# Reading an antibody interface on dihydrofolate synthase, mutant by mutant

The target was dihydrofolate synthase / folylpolyglutamate synthase from Bacilli, possibly a single domain of it.

Target sequence: MDGAHNPHAIKALLATLQERFADYRKEILFTCIKTKALEDMLDLLGAMPDTELTLTHFDDSRATDENVLEEAAKSRNLSYQGWQDFLEQKLTDKKEEKQTVRIVTGSLYFLSQVRAYLMERKNENGYTKD

Starting antibody Fv, numbered sequentially along each chain: VH: DVKLVESGGGLVKLGGSLKLSCAASGFKFEYNALSWVRQTPEKRLELVATIYAVGDYTYHPDTMKGRFTISRDNAKNTLYLQMSSLKSEDTALYYCARIGLYEPQPIDYWGQGTTLTVSS VL: DVVMTQTPLSLPVSLGDPASISCRSSQSLLHSSGNNALHWYLQKPGQSPKLLIYKASNRFSGVPDKFSGSGSGTDFTLKISRVEAEDQGVYFCSQGLGYTHTFGGGTKLEIK

The predicted pose of the binder on its target:
């Protein structure tokens, strides 16, 4: 998970992915807070080869409106999906033909919700913390 | 408007070297991967090299490796192709090409091309 | 290497008639996103290639709706509903998986 939330931070993330995971298939789940830089961040993400980009929304007063993200996905022919549904599909899907890295990015506030969700799911499955 | 303008072509002897340039305008140059594509006298299209938008990563077909180097200068909005050890089969029209966004990406804009002729 | 095979190589067409061009790839172009990595270009006489159709079926900006693309996997078709003089040129298909673009041999469309 990565909290990149502006074009500079997205460039740094992509450089890291290309350096360390060049031969991997990348799957990126992205949302952000309200910003004028949305199109710039999406364009940078769209320049990555072997990368599937999915847009989502999250429940926060600072979050970019769902309509804005859904239209951004539609106009770019990208997937738009609820982030919990996305995570559940990926957590249960273990058949990959190619090595895959999955990135959750775009907002620290979003990542906080994702981290809390994943910790709650782990506790419900009976895992001990120690 | 997207514009891609190639330059630097000409007549070169076998085994010689030449550097092509492509001046780009009308878009955020640093946000696109870019390619050189050549068209042979038989009108076949062949990828020569691609340079990624982020990082220093390039791709070239095996037939091109070791002889051609693609590079970019984002401050000057310019793409380059350094060619060496030129062979007669390298005679072609060389296009600068912009790679579109979002996998699987097309080539969405082409320049007018610059001609390389390799003579004995 | 993904080999792209176009048929026909030469396509004489009467003015106003439809035209159809086939493209076959040596391996599936179906991307995990559900999109096909198959693109069509038109090179008019004396010009550089221009994008017509991307991802098998999407018209690029400014392309008339008389052009349509179809197909999936390994077999793709470009159709022109009514051919006019301005549609003359060489049509190329291309695969675009992972920036490793390869091109078909081209189909020359001419008004007879």
């Amino acid at each position: 998970m990565d909290g990149a939330h502006n074009p500079h931070a997205i460039k740094a993330l992509l450089a890291t992915l290309q350096e360390r995971f060049a031969d991997y298939r990348k799957e990126i789940l992205f949302t952000c807070i309200k910003t004028k830089a949305l199109e710039d961040m999406l364009d940078l993400l769209g320049a990555m080869p072997d990368t599937e980009l999915t847009l989502t929304h999250f429940d926060d007063s600072r979050a970019t409106d769902e309509n804005v993200l859904e239209e951004a996905a539609k106009s770019r022919n990208l997937s738009y999906q609820g982030w919990q549904d996305f995570l559940e599909q990926k957590l249960t899907d273990k058949k990959e033909e190619k090595q895959t890295v999955r990135i959750v990015t775009g907002s620290l506030y979003f990542l906080s919700q994702v981290r809390a969700y994943l910790m709650e799911r782990k506790n419900e499955n009976g895992y001990t913390k120690d | 408007d997207v514009k891609l303008v190639e330059s630097g072509g000409g007549l070169v002897k076998l085994g010689g070297s030449l550097k092509l340039s492509c001046a780009a305008s009308g878009f955020k140059f640093e946000y696109n991967a870019l390619s050189w594509v050549r068209q042979t006298p038989e009108k076949r299209l062949e990828l020569v090299a691609t340079i990624y938008a982020v990082g220093d990563y390039t791709y070239h077909p095996d037939t091109m490796k070791g002889r051609f180097t693609i590079s970019r200068d984002n401050a000057k909005n310019t793409l380059y192709l350094q060619m060496s050890s030129l062979k007669s089969e390298d005679t072609a029209l060389y296009y600068c090409a912009r790679i579109g966004l979002y996998e699987p990406q097309p080539i969405d804009y082409w320049g007018q091309g610059t001609t390389l002729t390799v003579s004995s | 290497d993904v080999v792209m095979t176009q048929t026909p190589l030469s396509l004489p067409v009467s003015l106003g008639d439809p035209a159809s061009i086939s493209c076959r790839s040596s391996q599936s172009l179906l991307h995990s996103s559900g999109n096909n990595a198959l693109h069509w270009y038109l090179q008019k006489p004396g010009q550089s290639p221009k994008l017509l159709i991307y991802k098998a079926s999407n018209r690029f900006s400014g392309v008339p709706d008389k052009f349509s693309g179809s197909g999936s996997g390994t077999d793709f078709t470009l159709k022109i509903s009514r051919v006019e003089a301005e549609d003359q040129g060489v049509y190329f298909c291309s695969q675009g998986l992972g920036y490793t673009h390869t091109f078909g041999g081209g189909t020359k469309l001419e008004i007879k």

All structures here were computer models, and all binding effects were predicted from them rather than measured.

## 1. Heavy-chain Tyr31Gly

In the starting design, the first parent, heavy-chain Tyr31 of CDR-H1 rested against the target's helical residues Asp40 and Leu44. Replacing it with glycine was predicted to destabilize the complex severely, and the parent stayed.

The mutant could not be placed on the target with confidence, so its contacts were unknown. Glycine has no side chain to cover a leucine and also loosens the backbone, and either effect could have contributed.

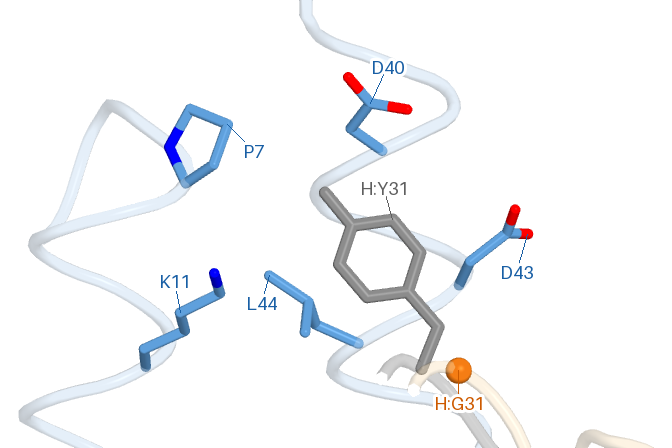
Heavy-chain Tyr31Gly near target Lys11, Asp40, Asp43 and Leu44, with the old side chain in gray, the new residue in orange and the target's residues in blue. Each close-up shows one of several predicted models, with close polar atoms joined by dashes; a bond that most other predictions lack is treated as absent in the text.

## 2. Light-chain His31Arg

Light-chain His31, in CDR-L1, had no consistent contact with the target. With arginine in its place, computed binding went up, and this mutant became the parent.

Arg31 formed a salt bridge with Asp50 in a target loop, although it also came near the positive target Arg25. Heavy-chain Glu103 and light-chain Ser33 gained packing on target Thr51 and Glu52, respectively, while heavy-chain Tyr102 and Glu103 lost hydrogen bonds to the target backbone. The long, positive side chain probably gained more from reaching Asp50 than it paid for approaching Arg25.

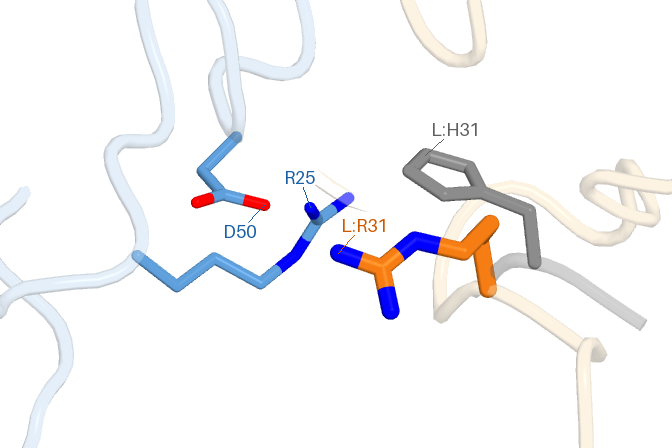
Light-chain His31Arg with target Arg25 and Asp50.

## 3. Heavy-chain Pro106Arg

This change put arginine in place of heavy-chain Pro106, a CDR-H3 residue that made no steady target contact. Predicted affinity decreased, so the proline was kept.

The arginine found no lasting partner either, and the contacts did not explain the loss. Proline restricts the backbone and may have helped hold the loop in shape.

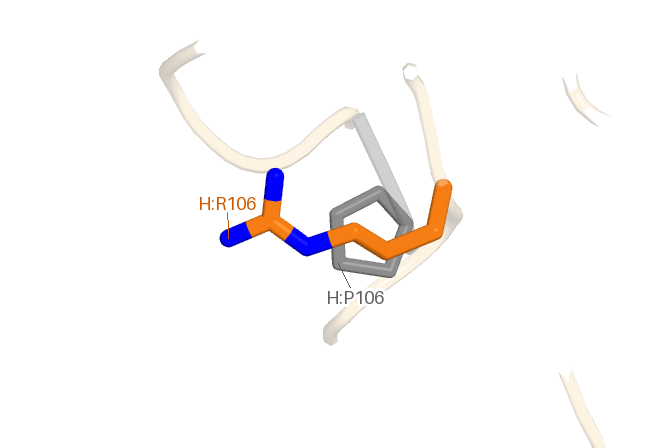
Heavy-chain Pro106Arg, with no target residue close enough to be drawn.

## 4. Heavy-chain Glu103Thr

In the parent, heavy-chain Glu103 of CDR-H3 formed a salt bridge with target Arg25 and packed against target Asp50 and Thr51, despite sharing Asp50's charge. Changing it to threonine sent computed binding sharply down, and the change was dropped.

Thr103 retained only the packing on Thr51, while light-chain Ser33 picked up a hydrogen bond to target Glu52. The short, neutral side chain seemed to lack the reach and charge this spot needed, even though it removed the repulsion from Asp50.

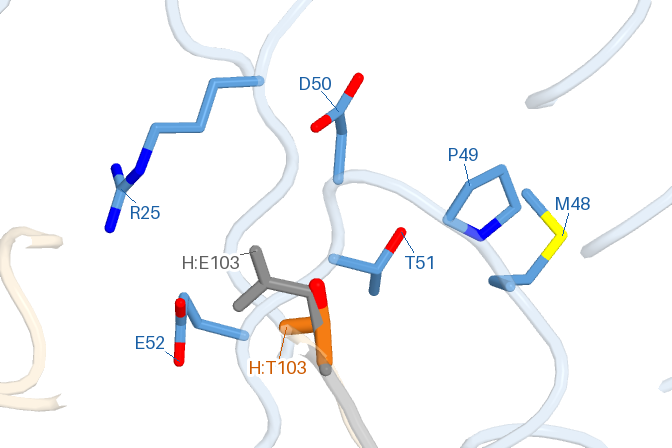
Heavy-chain Glu103Thr among target Arg25, Asp50, Thr51 and Glu52.

## 5. Heavy-chain Gly55Ile

Heavy-chain Gly55 sat in CDR-H2 without a regular partner on the target. An isoleucine there was predicted to stabilize the complex, and it joined light-chain Arg31 in the new parent.

Ile55 lay against Ala15, Gln18 and Glu19 on a target helix, and its backbone hydrogen-bonded to Gln18. The likely gain came from covering unused surface. Glutamine and glutamate have polar tips, but their carbon stems, like alanine's methyl group, can support a hydrophobic neighbor.

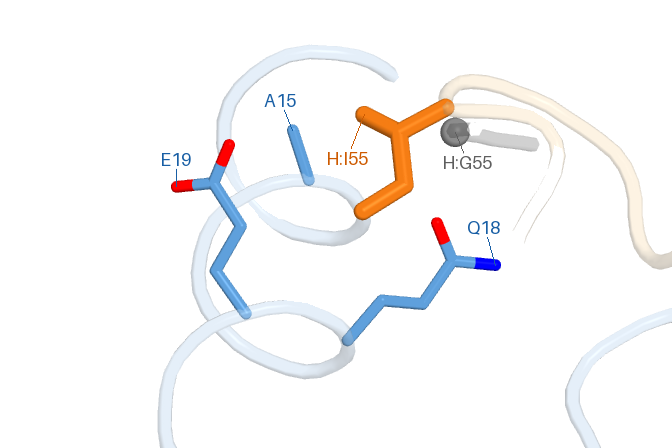
Heavy-chain Gly55Ile beside target Ala15, Gln18 and Glu19.

## 6. Light-chain Ser32Thr

Light-chain Ser32 of CDR-L1, which hydrogen-bonded to Glu52 on a target strand, was changed to threonine. Predicted affinity stayed about level, and the parent kept its serine.

Thr32 only grazed target Arg25, Glu27 and Glu52. Since the hydrogen bond disappeared at no clear cost, it was probably worth little, as is common when water can take a polar partner's place.

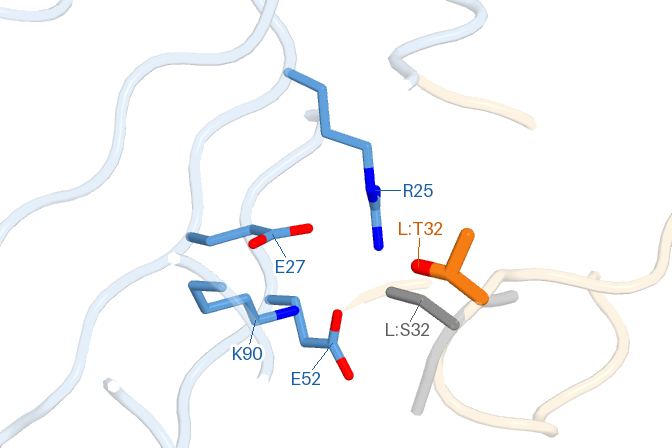
Light-chain Ser32Thr near target Arg25, Glu27 and Glu52.

## 7. Heavy-chain Glu103Leu

Here leucine replaced heavy-chain Glu103, the residue that paired with target Arg25 and leaned on target Asp50 and Thr51. The change was predicted to destabilize the complex strongly and was not carried forward.

Leu103 preserved the packing on Asp50 and Thr51 but could not form the salt bridge. Contacts shifted elsewhere too: light-chain Arg31 gained a salt bridge with target Glu52, and heavy-chain Lys28 lost one with target Asp43. Together with the threonine mutant, this suggested that packing alone was insufficient and that a carboxylate suited this highly charged neighborhood.

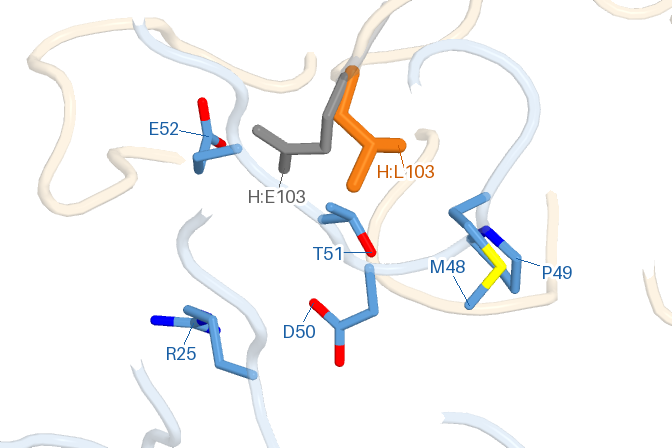
Heavy-chain Glu103Leu among target Arg25, Asp50, Thr51 and Glu52.

## 8. Light-chain Arg31Asp

Aspartate reversed the charge of light-chain Arg31, which lay near target Arg25 and formed a salt bridge with target Asp50. Computed binding went down, leaving arginine in the parent.

Asp31 merely brushed Arg25, so it gave up the Asp50 pairing without making a new one. Heavy-chain Glu103 also lost its salt bridge to Arg25, and new hydrogen bonds from CDR-H3 to the target backbone did not compensate. With both histidine and aspartate falling short of arginine, this position appeared to favor length and positive charge.

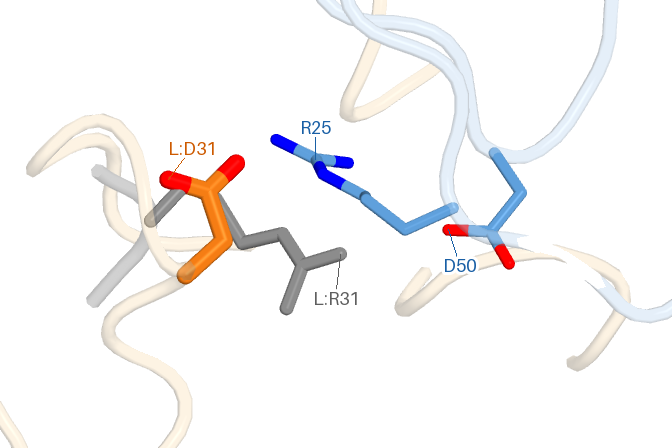
Light-chain Arg31Asp with target Arg25 and Asp50.

## 9. Heavy-chain Val54Phe

Heavy-chain Val54, in CDR-H2, nestled against the target's helical Lys11, Leu14 and Ala15. When it was enlarged to phenylalanine, predicted affinity decreased steeply, and valine stayed.

The ring still touched Lys11 but traded Leu14 and Ala15 for target Leu44 and Ala47. Heavy-chain Tyr31 lost its packing on target Asp40, and heavy-chain Glu103 its salt bridge with target Arg25. The ring was probably too large for valine's niche and displaced the surrounding interface.

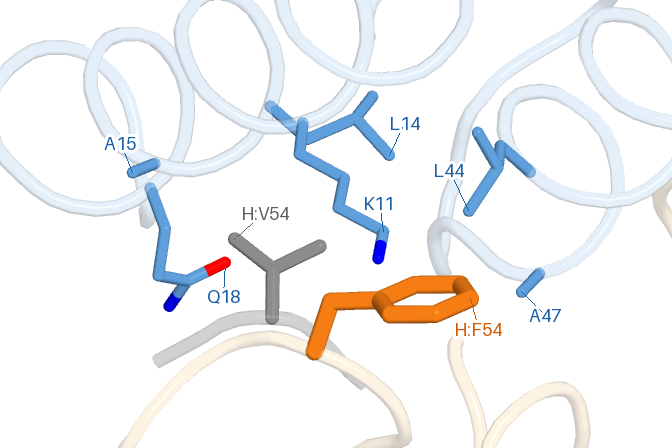
Heavy-chain Val54Phe among target Lys11, Leu14, Ala15, Leu44 and Ala47.

## 10. Light-chain Ser32His

Histidine took the place of light-chain Ser32, the hydrogen-bond partner of target Glu52. Computed binding hardly moved, and the parent was retained.

His32 packed against target Arg25 and hydrogen-bonded to it, while light-chain Ser33 gained a hydrogen bond to Glu52. Meanwhile, heavy-chain Glu103 lost its salt bridge with Arg25. These exchanges may have cancelled out at a tolerant position. They also hinted that this salt bridge was not the whole of Glu103's value.

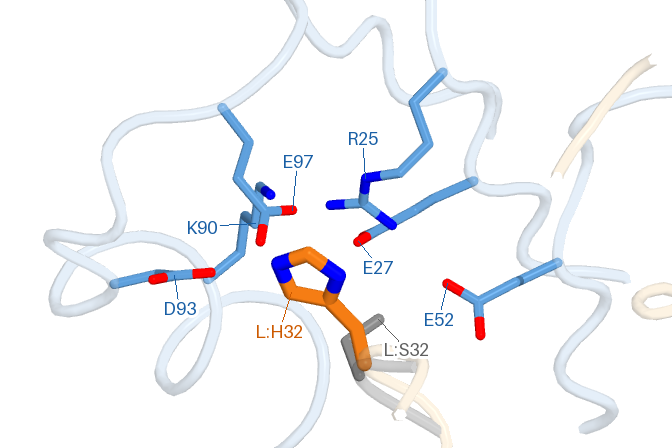
Light-chain Ser32His near target Arg25, Glu27 and Glu52.

## 11. Heavy-chain Tyr52Asn

Heavy-chain Tyr52 of CDR-H2, whose ring lay against Pro49 in a target loop, was changed to asparagine. This was predicted to destabilize the complex, so the parent stood.

Asn52 hydrogen-bonded to the backbone of target Ala47 but left Pro49, and heavy-chain Val54 and Ile55 shifted their packing. Aromatic rings sit well against proline, and the new polar contact was apparently a poor substitute.

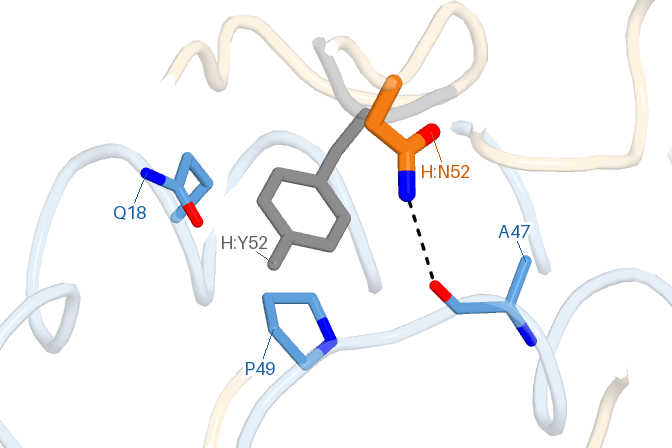
Heavy-chain Tyr52Asn with target Gln18, Ala47 and Pro49.

## 12. Heavy-chain Tyr57Gln

Farther along CDR-H2, heavy-chain Tyr57 covered target Gln18 and Ala22. With glutamine there, predicted affinity decreased, and the change was set aside.

Gln57 made only glancing contact with Gln18. Heavy-chain Glu30 gained a salt bridge with target Lys11, but heavy-chain Lys28 and Glu103 lost theirs with target Asp43 and Arg25. A slim, flexible side chain probably could not supply the broad surface of the ring.

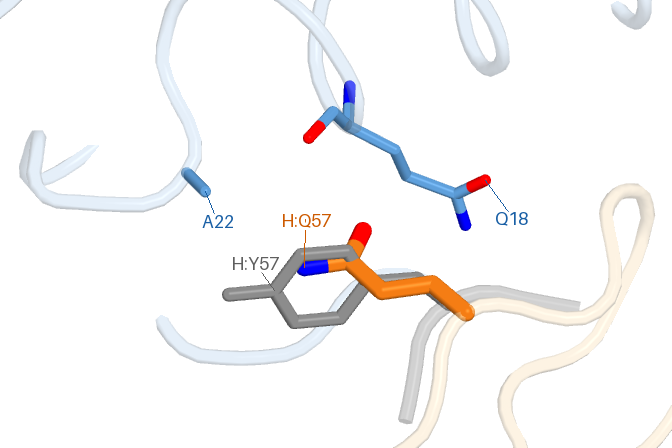
Heavy-chain Tyr57Gln beside target Gln18 and Ala22.

## 13. Heavy-chain Tyr102Ala

Heavy-chain Tyr102 of CDR-H3 packed among target Leu42, Gly46, Leu53, Arg76 and Leu78, and hydrogen-bonded to Arg76 and to the backbones of Leu42 and Gly46. Trimming it to alanine drove computed binding far down, and tyrosine remained in the parent.

Ala102 kept just the backbone hydrogen bond to Gly46 and the packing on Leu78. The tyrosine had probably served as an anchor, with its ring filling a leucine-lined site and its hydroxyl meeting polar groups. This mutant removed both features, so it could not separate their contributions.

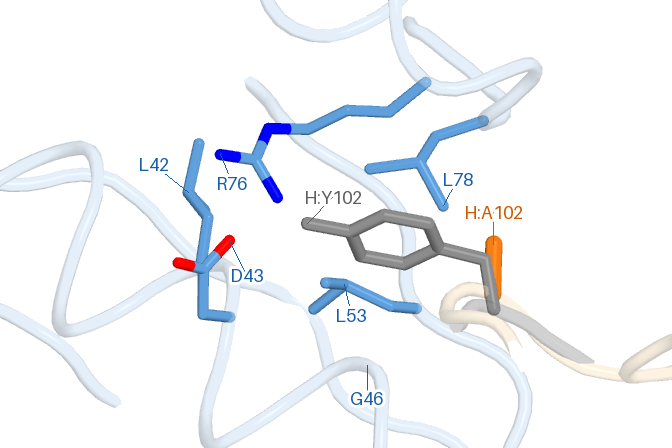
Heavy-chain Tyr102Ala among target Leu42, Gly46, Leu53, Arg76 and Leu78.

## 14. Heavy-chain Tyr52Trp

Tryptophan replaced heavy-chain Tyr52, the ring resting on target Pro49. Predicted affinity decreased, and the parent was unchanged.

Trp52 kept the Pro49 contact and also reached target Gln18 and Met48, so the contacts alone did not account for the decline. As the smaller asparagine had also done worse, tyrosine may have been the best match in size and shape.

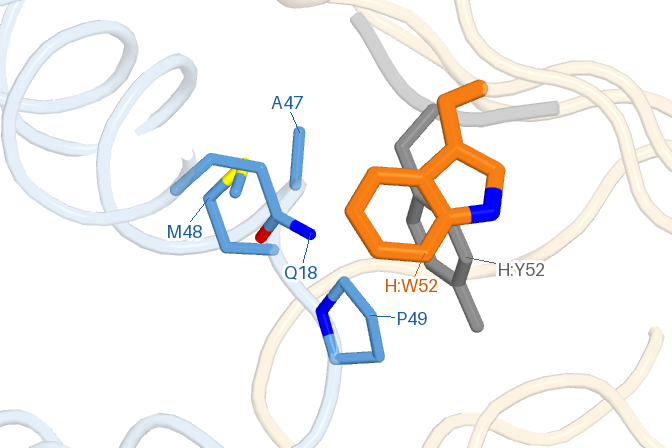
Heavy-chain Tyr52Trp with target Gln18, Ala47, Met48 and Pro49.

## The best design and what the target favored

The best design was mutant 5, carrying light-chain His31Arg and heavy-chain Gly55Ile. Its predicted binding was far better than that of the starting design, and its modelled interface was moderately confident.

Final sequence: VH: DVKLVESGGGLVKLGGSLKLSCAASGFKFEYNALSWVRQTPEKRLELVATIYAVIDYTYHPDTMKGRFTISRDNAKNTLYLQMSSLKSEDTALYYCARIGLYEPQPIDYWGQGTTLTVSS VL: DVVMTQTPLSLPVSLGDPASISCRSSQSLLRSSGNNALHWYLQKPGQSPKLLIYKASNRFSGVPDKFSGSGSGTDFTLKISRVEAEDQGVYFCSQGLGYTHTFGGGTKLEIK

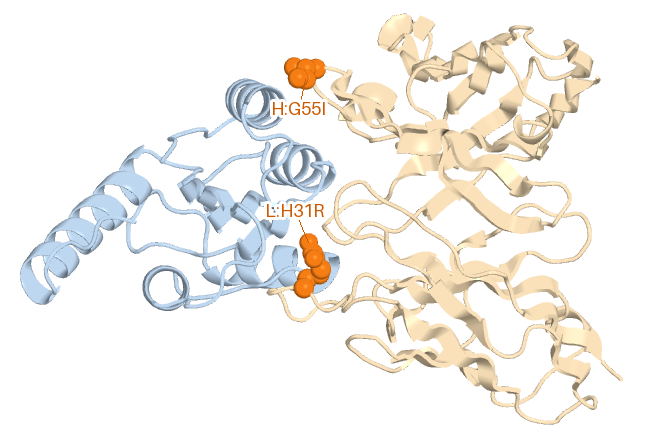
The whole final complex, with the target in pale blue, the antibody in pale orange and the side chains that differ from the start as orange spheres.

The predictions favored tyrosine at heavy-chain 102, in the target's leucine-lined site, and at heavy-chain 31, over target Asp40 and Leu44. They also preferred it at heavy-chain 52, against target Pro49, and at heavy-chain 57, against target Gln18 and Ala22. Along the target helix bearing Ala15, they favored compact hydrophobic side chains: valine at heavy-chain 54 and isoleucine at heavy-chain 55.

Around target Arg25 and Asp50, the models preferred complementary charges, with glutamate at heavy-chain 103 and arginine at light-chain 31. Light-chain 32 accepted serine, threonine or histidine about equally.

The changes to avoid, by these predictions, were stripping the tyrosine rings, enlarging heavy-chain 52 or 54, making heavy-chain 103 neutral, and making light-chain 31 acidic. Heavy-chain Pro106 was also better kept than swapped for arginine, even without a steady contact. Both predicted gains came from giving an idle position a side chain that matched the target surface beside it.